# Shaping a nanobody against a Pseudomonadota lipoprotein

Our target is a lipoprotein from Pseudomonadota, possibly just one domain of it: MRRMNPLVLVALLALFGCGQAAENLSIDGAEVAGFEKDEQQIFQMVGANDGWSGEWAGDRVELYEFSDHGSVNHEAFEASVQPNNISGWVEMCVVRNLLMLSKGDNACRELERLAE

Our starting nanobody, numbered sequentially along the chain: QVQLQESGGGLVQAGGSLRLSCAASGRSFSIEAMGWFRQAPGKEREFVAAVSWESGKTYNADSVKGRFTISRDNAKNTVSLQMNSLKPEDTAVYYCAALVVEPGTGERFLYWGQGTQVTVSS

A model of the two together, with the target as the first chain:
Amino acid sequence: MRRMNPLVLVALLALFGCGQAAENLSIDGAEVAGFEKDEQQIFQMVGANDGWSGEWAGDRVELYEFSDHGSVNHEAFEASVQPNNISGWVEMCVVRNLLMLSKGDNACRELERLAE
Amino acid sequence: QVQLQESGGGLVQAGGSLRLSCAASGRSFSIEAMGWFRQAPGKEREFVAAVSWESGKTYNADSVKGRFTISRDNAKNTVSLQMNSLKPEDTAVYYCAALVVEPGTGERFLYWGQGTQVTVSS
Repeated sequence: MRRMNPLVLVALLALFGCGQAAENLSIDGAEVAGFEKDEQQIFQMVGANDGWSGEWAGDRVELYEFSDHGSVNHEAFEASVQPNNISGWVEMCVVRNLLMLSKGDNACRELERLAE
Repeated sequence: QVQLQESGGGLVQAGGSLRLSCAASGRSFSIEAMGWFRQAPGKEREFVAAVSWESGKTYNADSVKGRFTISRDNAKNTVSLQMNSLKPEDTAVYYCAALVVEPGTGERFLYWGQGTQVTVSS
């Protein structure tokens, strides 16, 4: 189950119309907010524009930046976060055009705060 | 545990075409994506094209859009790169890459082929 962008959503007919009320986010913006880059990933293989491993809020994470929310490649990461994985990935969250894997349960809250 | 075997490189005149292939083999693995990178002498390895295995969605570097077409054959675990309208600046060693998820661990690994030379003469 992926976390969705909590931004203000405007739909003419339906409240479910999850609109992008605000601009794309960036990994640089996440760095200002506390993400600490470690190693750049081979992000092109999953259709991202940038990707880094690192730490955020005490969690080991991987953070990927896509062109827009619709470009986010959820499928490329679903197998990594299955409950039986032994690598320790416990959460995948998506906020606007950013996708993050985390080995803890703190970093995704920080990513969501970027969109607030 | 995954081996990648490229084929199809060679010498071709500018404006010509070439088709690369890469077959993945090994024990128990699940392909998430396959693709191609290239490296010219004295330059960093650069992305060329990739395809997502399940969806078939493709991604191309701007420098090759409209000229190169990546395709996959899921049954044979093979990716191909059709290269048309070749230019001297396409001269490079082309490396097959596979993003693989290992069963049981959930880890993603990137495997590389040994590379195949493509040379485009003026």

All structures and outcomes here are computed, not measured, and real binding may differ.

## The CDR2 edge and the CDR3 loop

We begin with Y59->L and G104->R, and predicted binding deteriorates sharply relative to the starting baseline. In CDR2, Y59 rests against target V46 and G47, whereas leucine reaches only G47. The CDR3 arginine merely grazes target N84, N85 and I86. Lost aromatic packing may contribute, but we cannot separate the two substitutions.

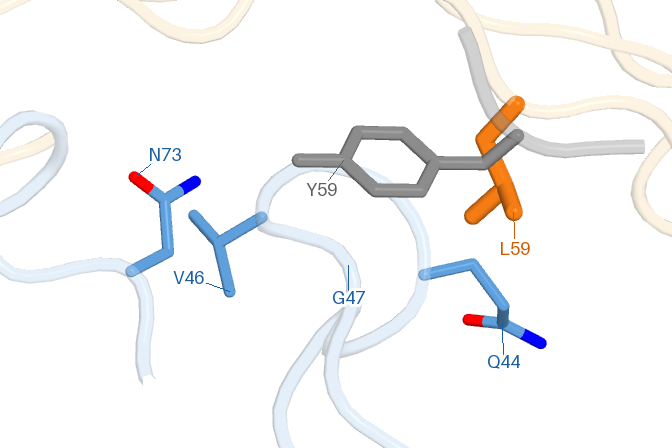
Y59->L beside target V46 and G47, with the old side chain gray, the new one orange and target residues blue. These views use one predicted model apiece and draw its polar contacts as dashes; only those that persist from model to model count as bonds in the text.

Next, T105->R seems not to matter for predicted binding. Both side chains lie against target I86, while this position's backbone hydrogen bond moves from I86 to S87. Backbone bonding may explain the tolerance. We keep threonine.

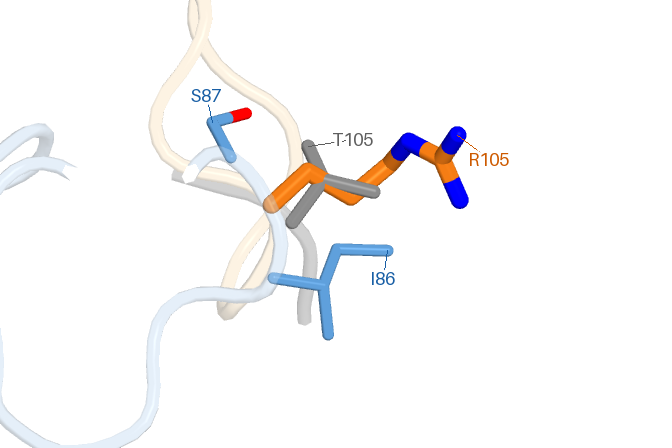
T105->R beside target I86 and S87.

The G106->R variant loses predicted affinity. Glycine lightly brushes target A79, S80, N85 and S87, and arginine settles against N85. Perhaps the loop needs glycine's flexibility more than the extra contact.

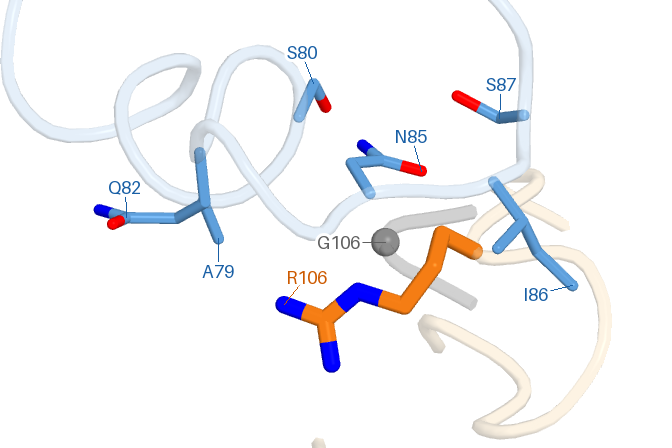
G106->R among target A79, S80, N85 and S87.

Following L99->D and E107->P, the modelled complex is far less stable. Originally, L99 skims target M45 and V46, and E107 skims target S87. The variant cannot be placed reliably, so we can only suspect the charge near nonpolar groups, or proline's constraint on the loop.

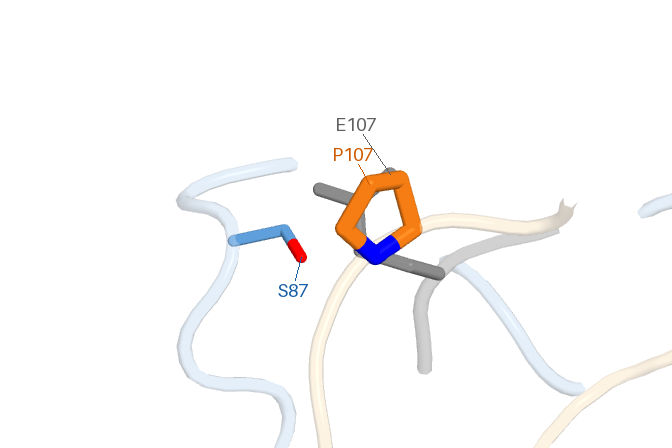
E107->P near target S87, with the variant overlaid on the baseline pose.

With E107->Q and L110->W, we expect much weaker binding than the baseline. Glutamine finds no lasting partner, and tryptophan meets the same target residues as leucine, I42 and M45. The ring may be too bulky, although the contacts alone don't show that.

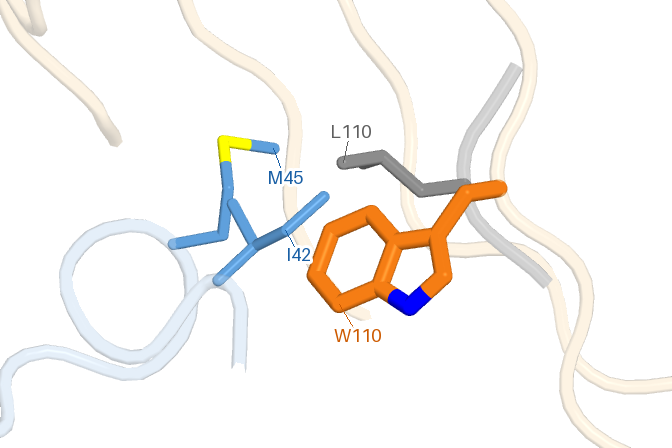
L110->W beside target I42 and M45.

For E107->W alone, computed binding deteriorates. Tryptophan gives up glutamate's faint contact with target S87 and gains no steady replacement. Binder T105 also switches its backbone bond from target I86 to S87, but that switch was tolerated earlier, so the cause is unclear.

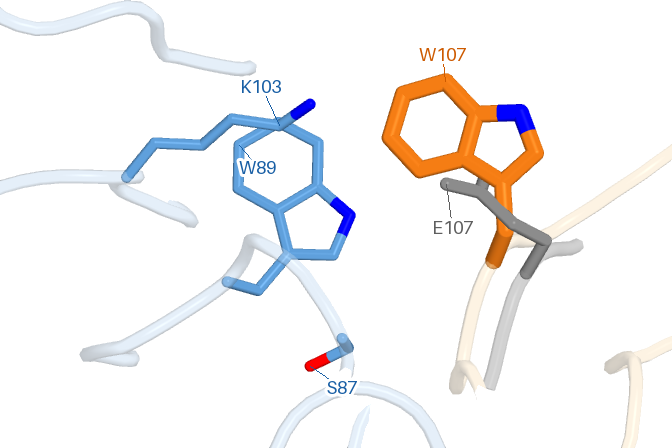
E107->W near target S87, W89 and K103.

## Around the target's M45 and E75

Still on the starting baseline, G35->I with L110->D seems to hurt predicted binding badly. G35 sits at the fringe of target M45, and L110 covers target I42 and M45. The variant has no dependable pose. Crowding from isoleucine and a charge against this greasy patch are both plausible causes.

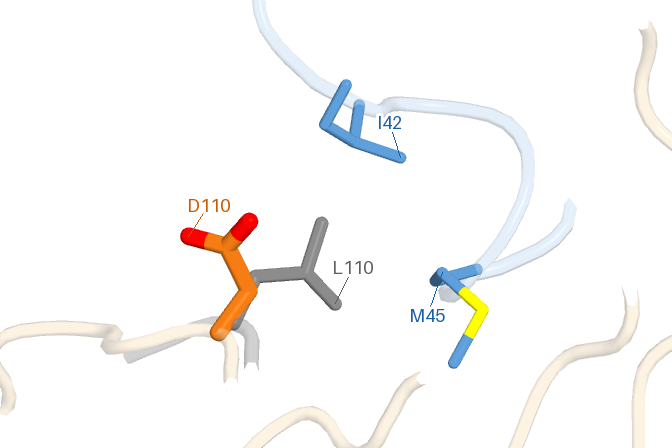
L110->D near target I42 and M45, with the variant overlaid on the baseline pose.

The L110->A variant gains predicted affinity and becomes our baseline. Alanine keeps target I42 and releases M45. Binder L99 now packs against that methionine, framework F37 reaches target Q44, and the backbone bond to target I86 passes from T105 to G104. A smaller side chain apparently lets its neighbors settle in, which would also fit the tryptophan result.

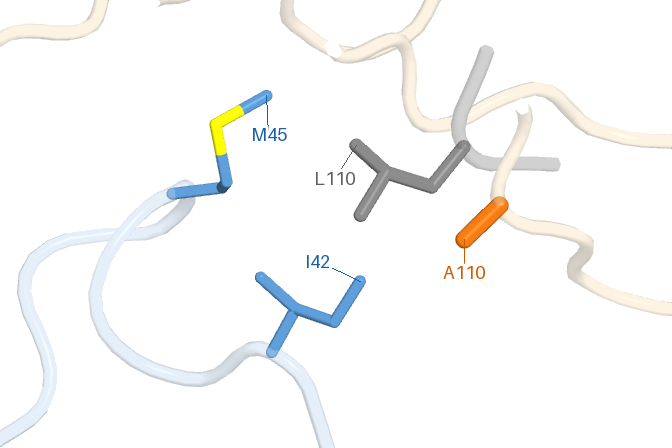
L110->A beside target I42 and M45.

Following S55->R and L99->V, the computed complex is much less stable. Where serine hardly reaches target E75, arginine forms salt bridges with E75 and E78, and valine retains leucine's contacts with target I42 and M45. However, CDR3 rearranges: A97 leaves target M45, V101 leaves target A79, and the loop's backbone bonds to target K103 and W89 instead of I86. That shift may outweigh the salt bridges.

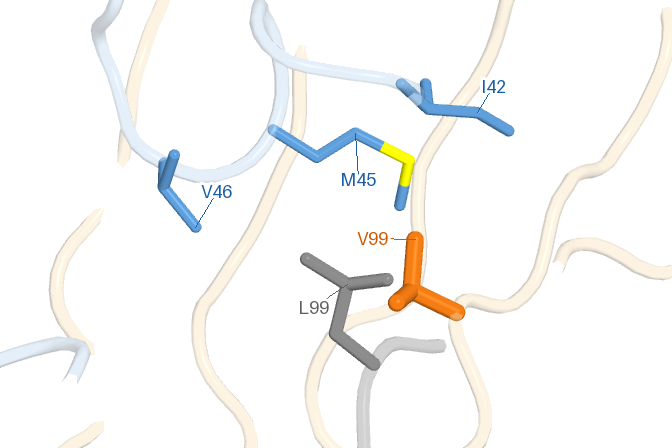
L99->V beside target I42, M45 and V46.

The A33->Y variant is expected to bind more weakly than the baseline. In CDR1, alanine touches only target M45, while tyrosine adds V46 and A76. Yet CDR3 shifts in a similar way, again parting V101 from target A79. The large ring probably gains its contacts at the loop's expense.

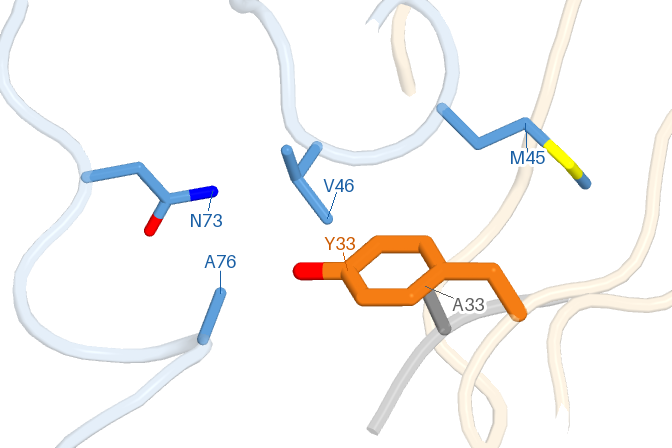
A33->Y among target M45, V46 and A76.

With A33->S and E54->R, predicted binding improves, and we carry both forward. Serine stays against target M45 and adds a hydrogen bond to its backbone. In CDR2, glutamate has no steady partner, whereas arginine bonds to the backbone of target E75. A positive charge should suit this acidic stretch, but either substitution could supply the gain.

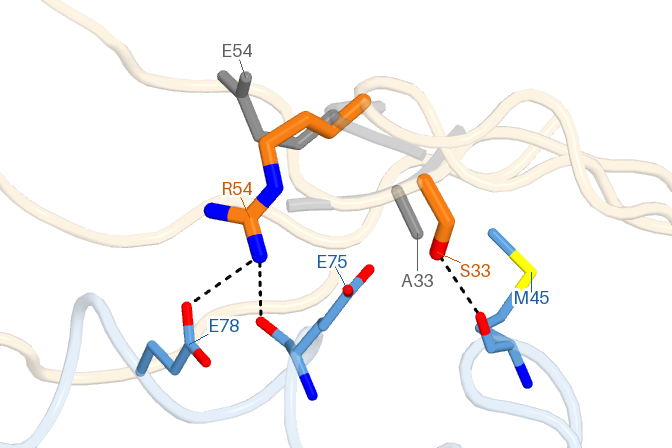
A33->S and E54->R with target M45, E75 and E78.

## Facing the target's E62

The pair E32->D and R108->Y appears to hurt modelled binding greatly. Either acid at position 32 touches target A76. In CDR3, R108 forms a salt bridge with target E62, lies on F77, and hydrogen-bonds to S80 and the A76 backbone. Tyrosine still contacts those last three but loses the salt bridge, our likeliest suspect.

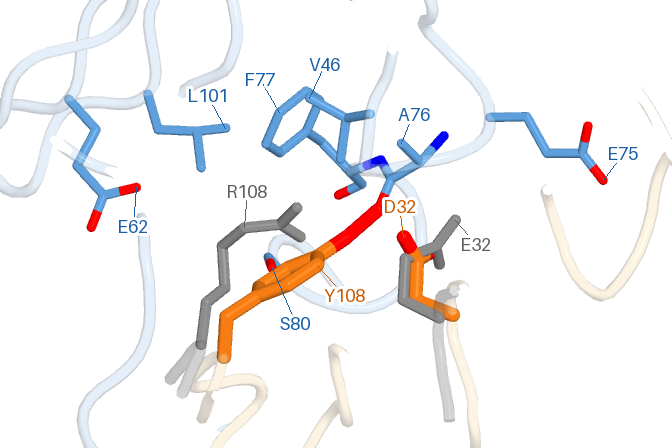
R108->Y and E32->D with target E62, A76, F77 and S80.

The variant with M34->V and R108->W suffers a large loss of predicted affinity. Position 34 only grazes target M45 either way. Tryptophan leans on target V46, A76 and F77 without arginine's polar bonds, and binder A97 and A110 lose their packing. Both trials suggest that a ring cannot replace this charge, though neither isolates it.

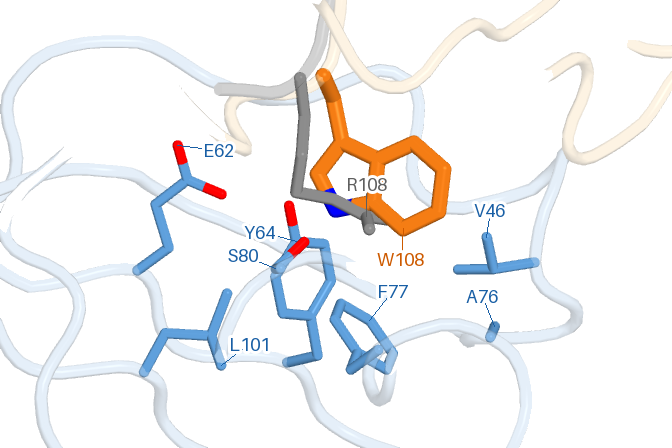
R108->W among target V46, E62, A76 and F77.

Following E107->D, the modelled complex is less stable. In this baseline, E107 has a salt bridge with target K103. The shorter aspartate keeps it but sits close to target E62, where like charges probably repel. We also see the familiar CDR3 shift, with V101 losing target A79.

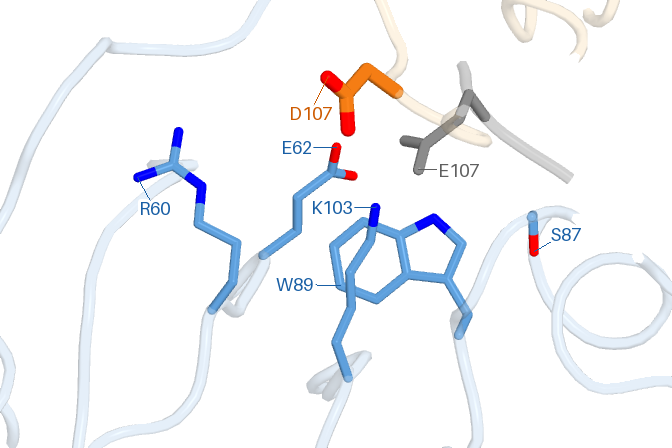
E107->D near target E62, W89 and K103.

## The target's A79 helix and nearby loops

We expect the variant with E32->L and V101->F to bind more strongly, and it becomes the baseline. Leucine loosens position 32's contact with target A76. Phenylalanine keeps valine's contact with target A79 and extends to N85, while binder S55 gains hydrogen bonds to target E75. A ring spanning helix and loop is an attractive explanation, but leucine may contribute too.

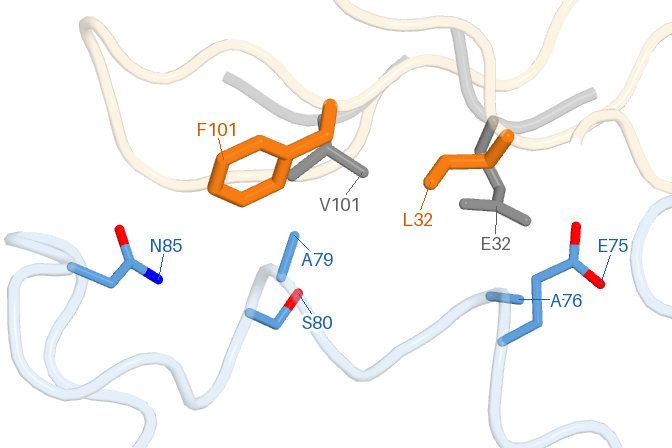
V101->F and E32->L with target E75, A76, A79 and N85.

For Y59->K with L99->Y, predicted binding is essentially unchanged. Lysine trades packing on target V46 for hydrogen bonds to N49 and the G47 and A48 backbone. Tyrosine at 99 spreads from target M45 onto I42 and V46. The added contacts bring no net benefit, so the baseline stands.

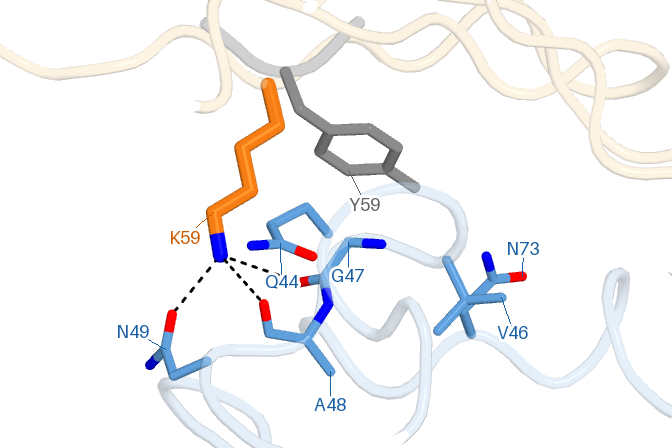
Y59->K beside target V46, G47, A48 and N49.

R54->S with F101->Y seems to hurt computed binding. Serine hydrogen-bonds to target E75 but lacks the salt bridge that R54 now makes with target E78. Tyrosine keeps target A79 and replaces packing on N85 with a hydrogen bond. Binder E107 also approaches target E62. Any of these could be responsible, and we keep neither substitution.

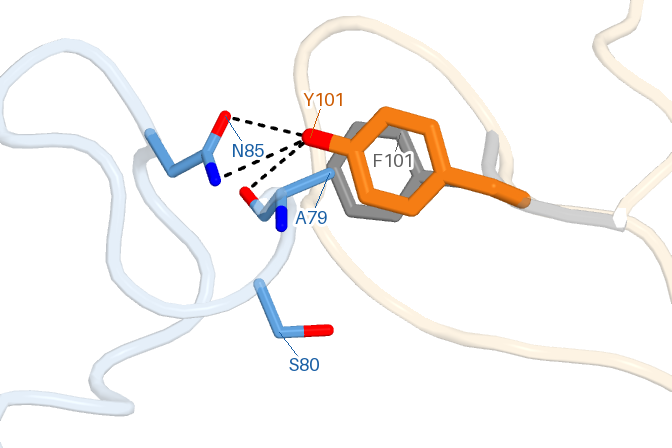
F101->Y beside target A79, S80 and N85.

## The whole interface

The best design carries E32->L, A33->S, E54->R, V101->F and L110->A. Its interface is confidently modelled, and it is predicted to bind far better than the start.

Its sequence: QVQLQESGGGLVQAGGSLRLSCAASGRSFSILSMGWFRQAPGKEREFVAAVSWRSGKTYNADSVKGRFTISRDNAKNTVSLQMNSLKPEDTAVYYCAALVFEPGTGERFAYWGQGTQVTVSS

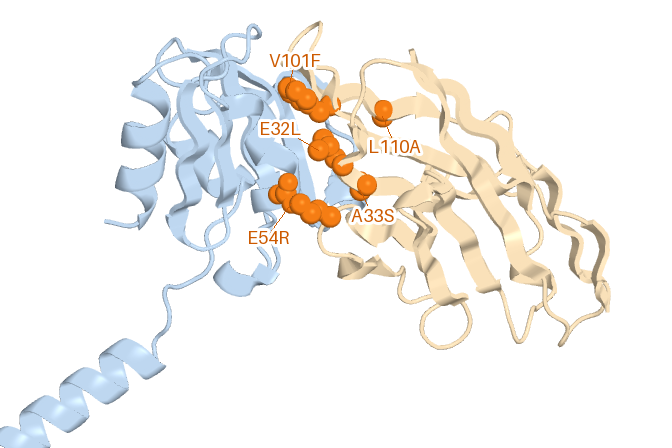
The final complex, with the target pale blue, the binder pale orange and side chains that differ from the start as orange spheres.

So what does this target want? Around its I42, Q44 and M45, the predictions favor nonpolar cover from binder F37, F47, A50, A97, L99 and W112, with small residues at 33 and 110. Binder position 59 borders target G47, where tyrosine serves and lysine is tolerated alongside Y99.

For the target's acids, they favor binder R108 facing E62, and binder R54 and S55 along E75 and E78. In CDR3, they favor phenylalanine at 101 across target A79 and N85, glycine at 106, and glutamate at 107 reaching target K103.

They argue against bulk at binder positions 33 and 106, and against aspartate or tryptophan at 107. Less certainly, because the evidence comes from paired substitutions, they discourage rings at 108 or 110 and acids beside target M45. Before counting on any new contact, check what it displaces in CDR3.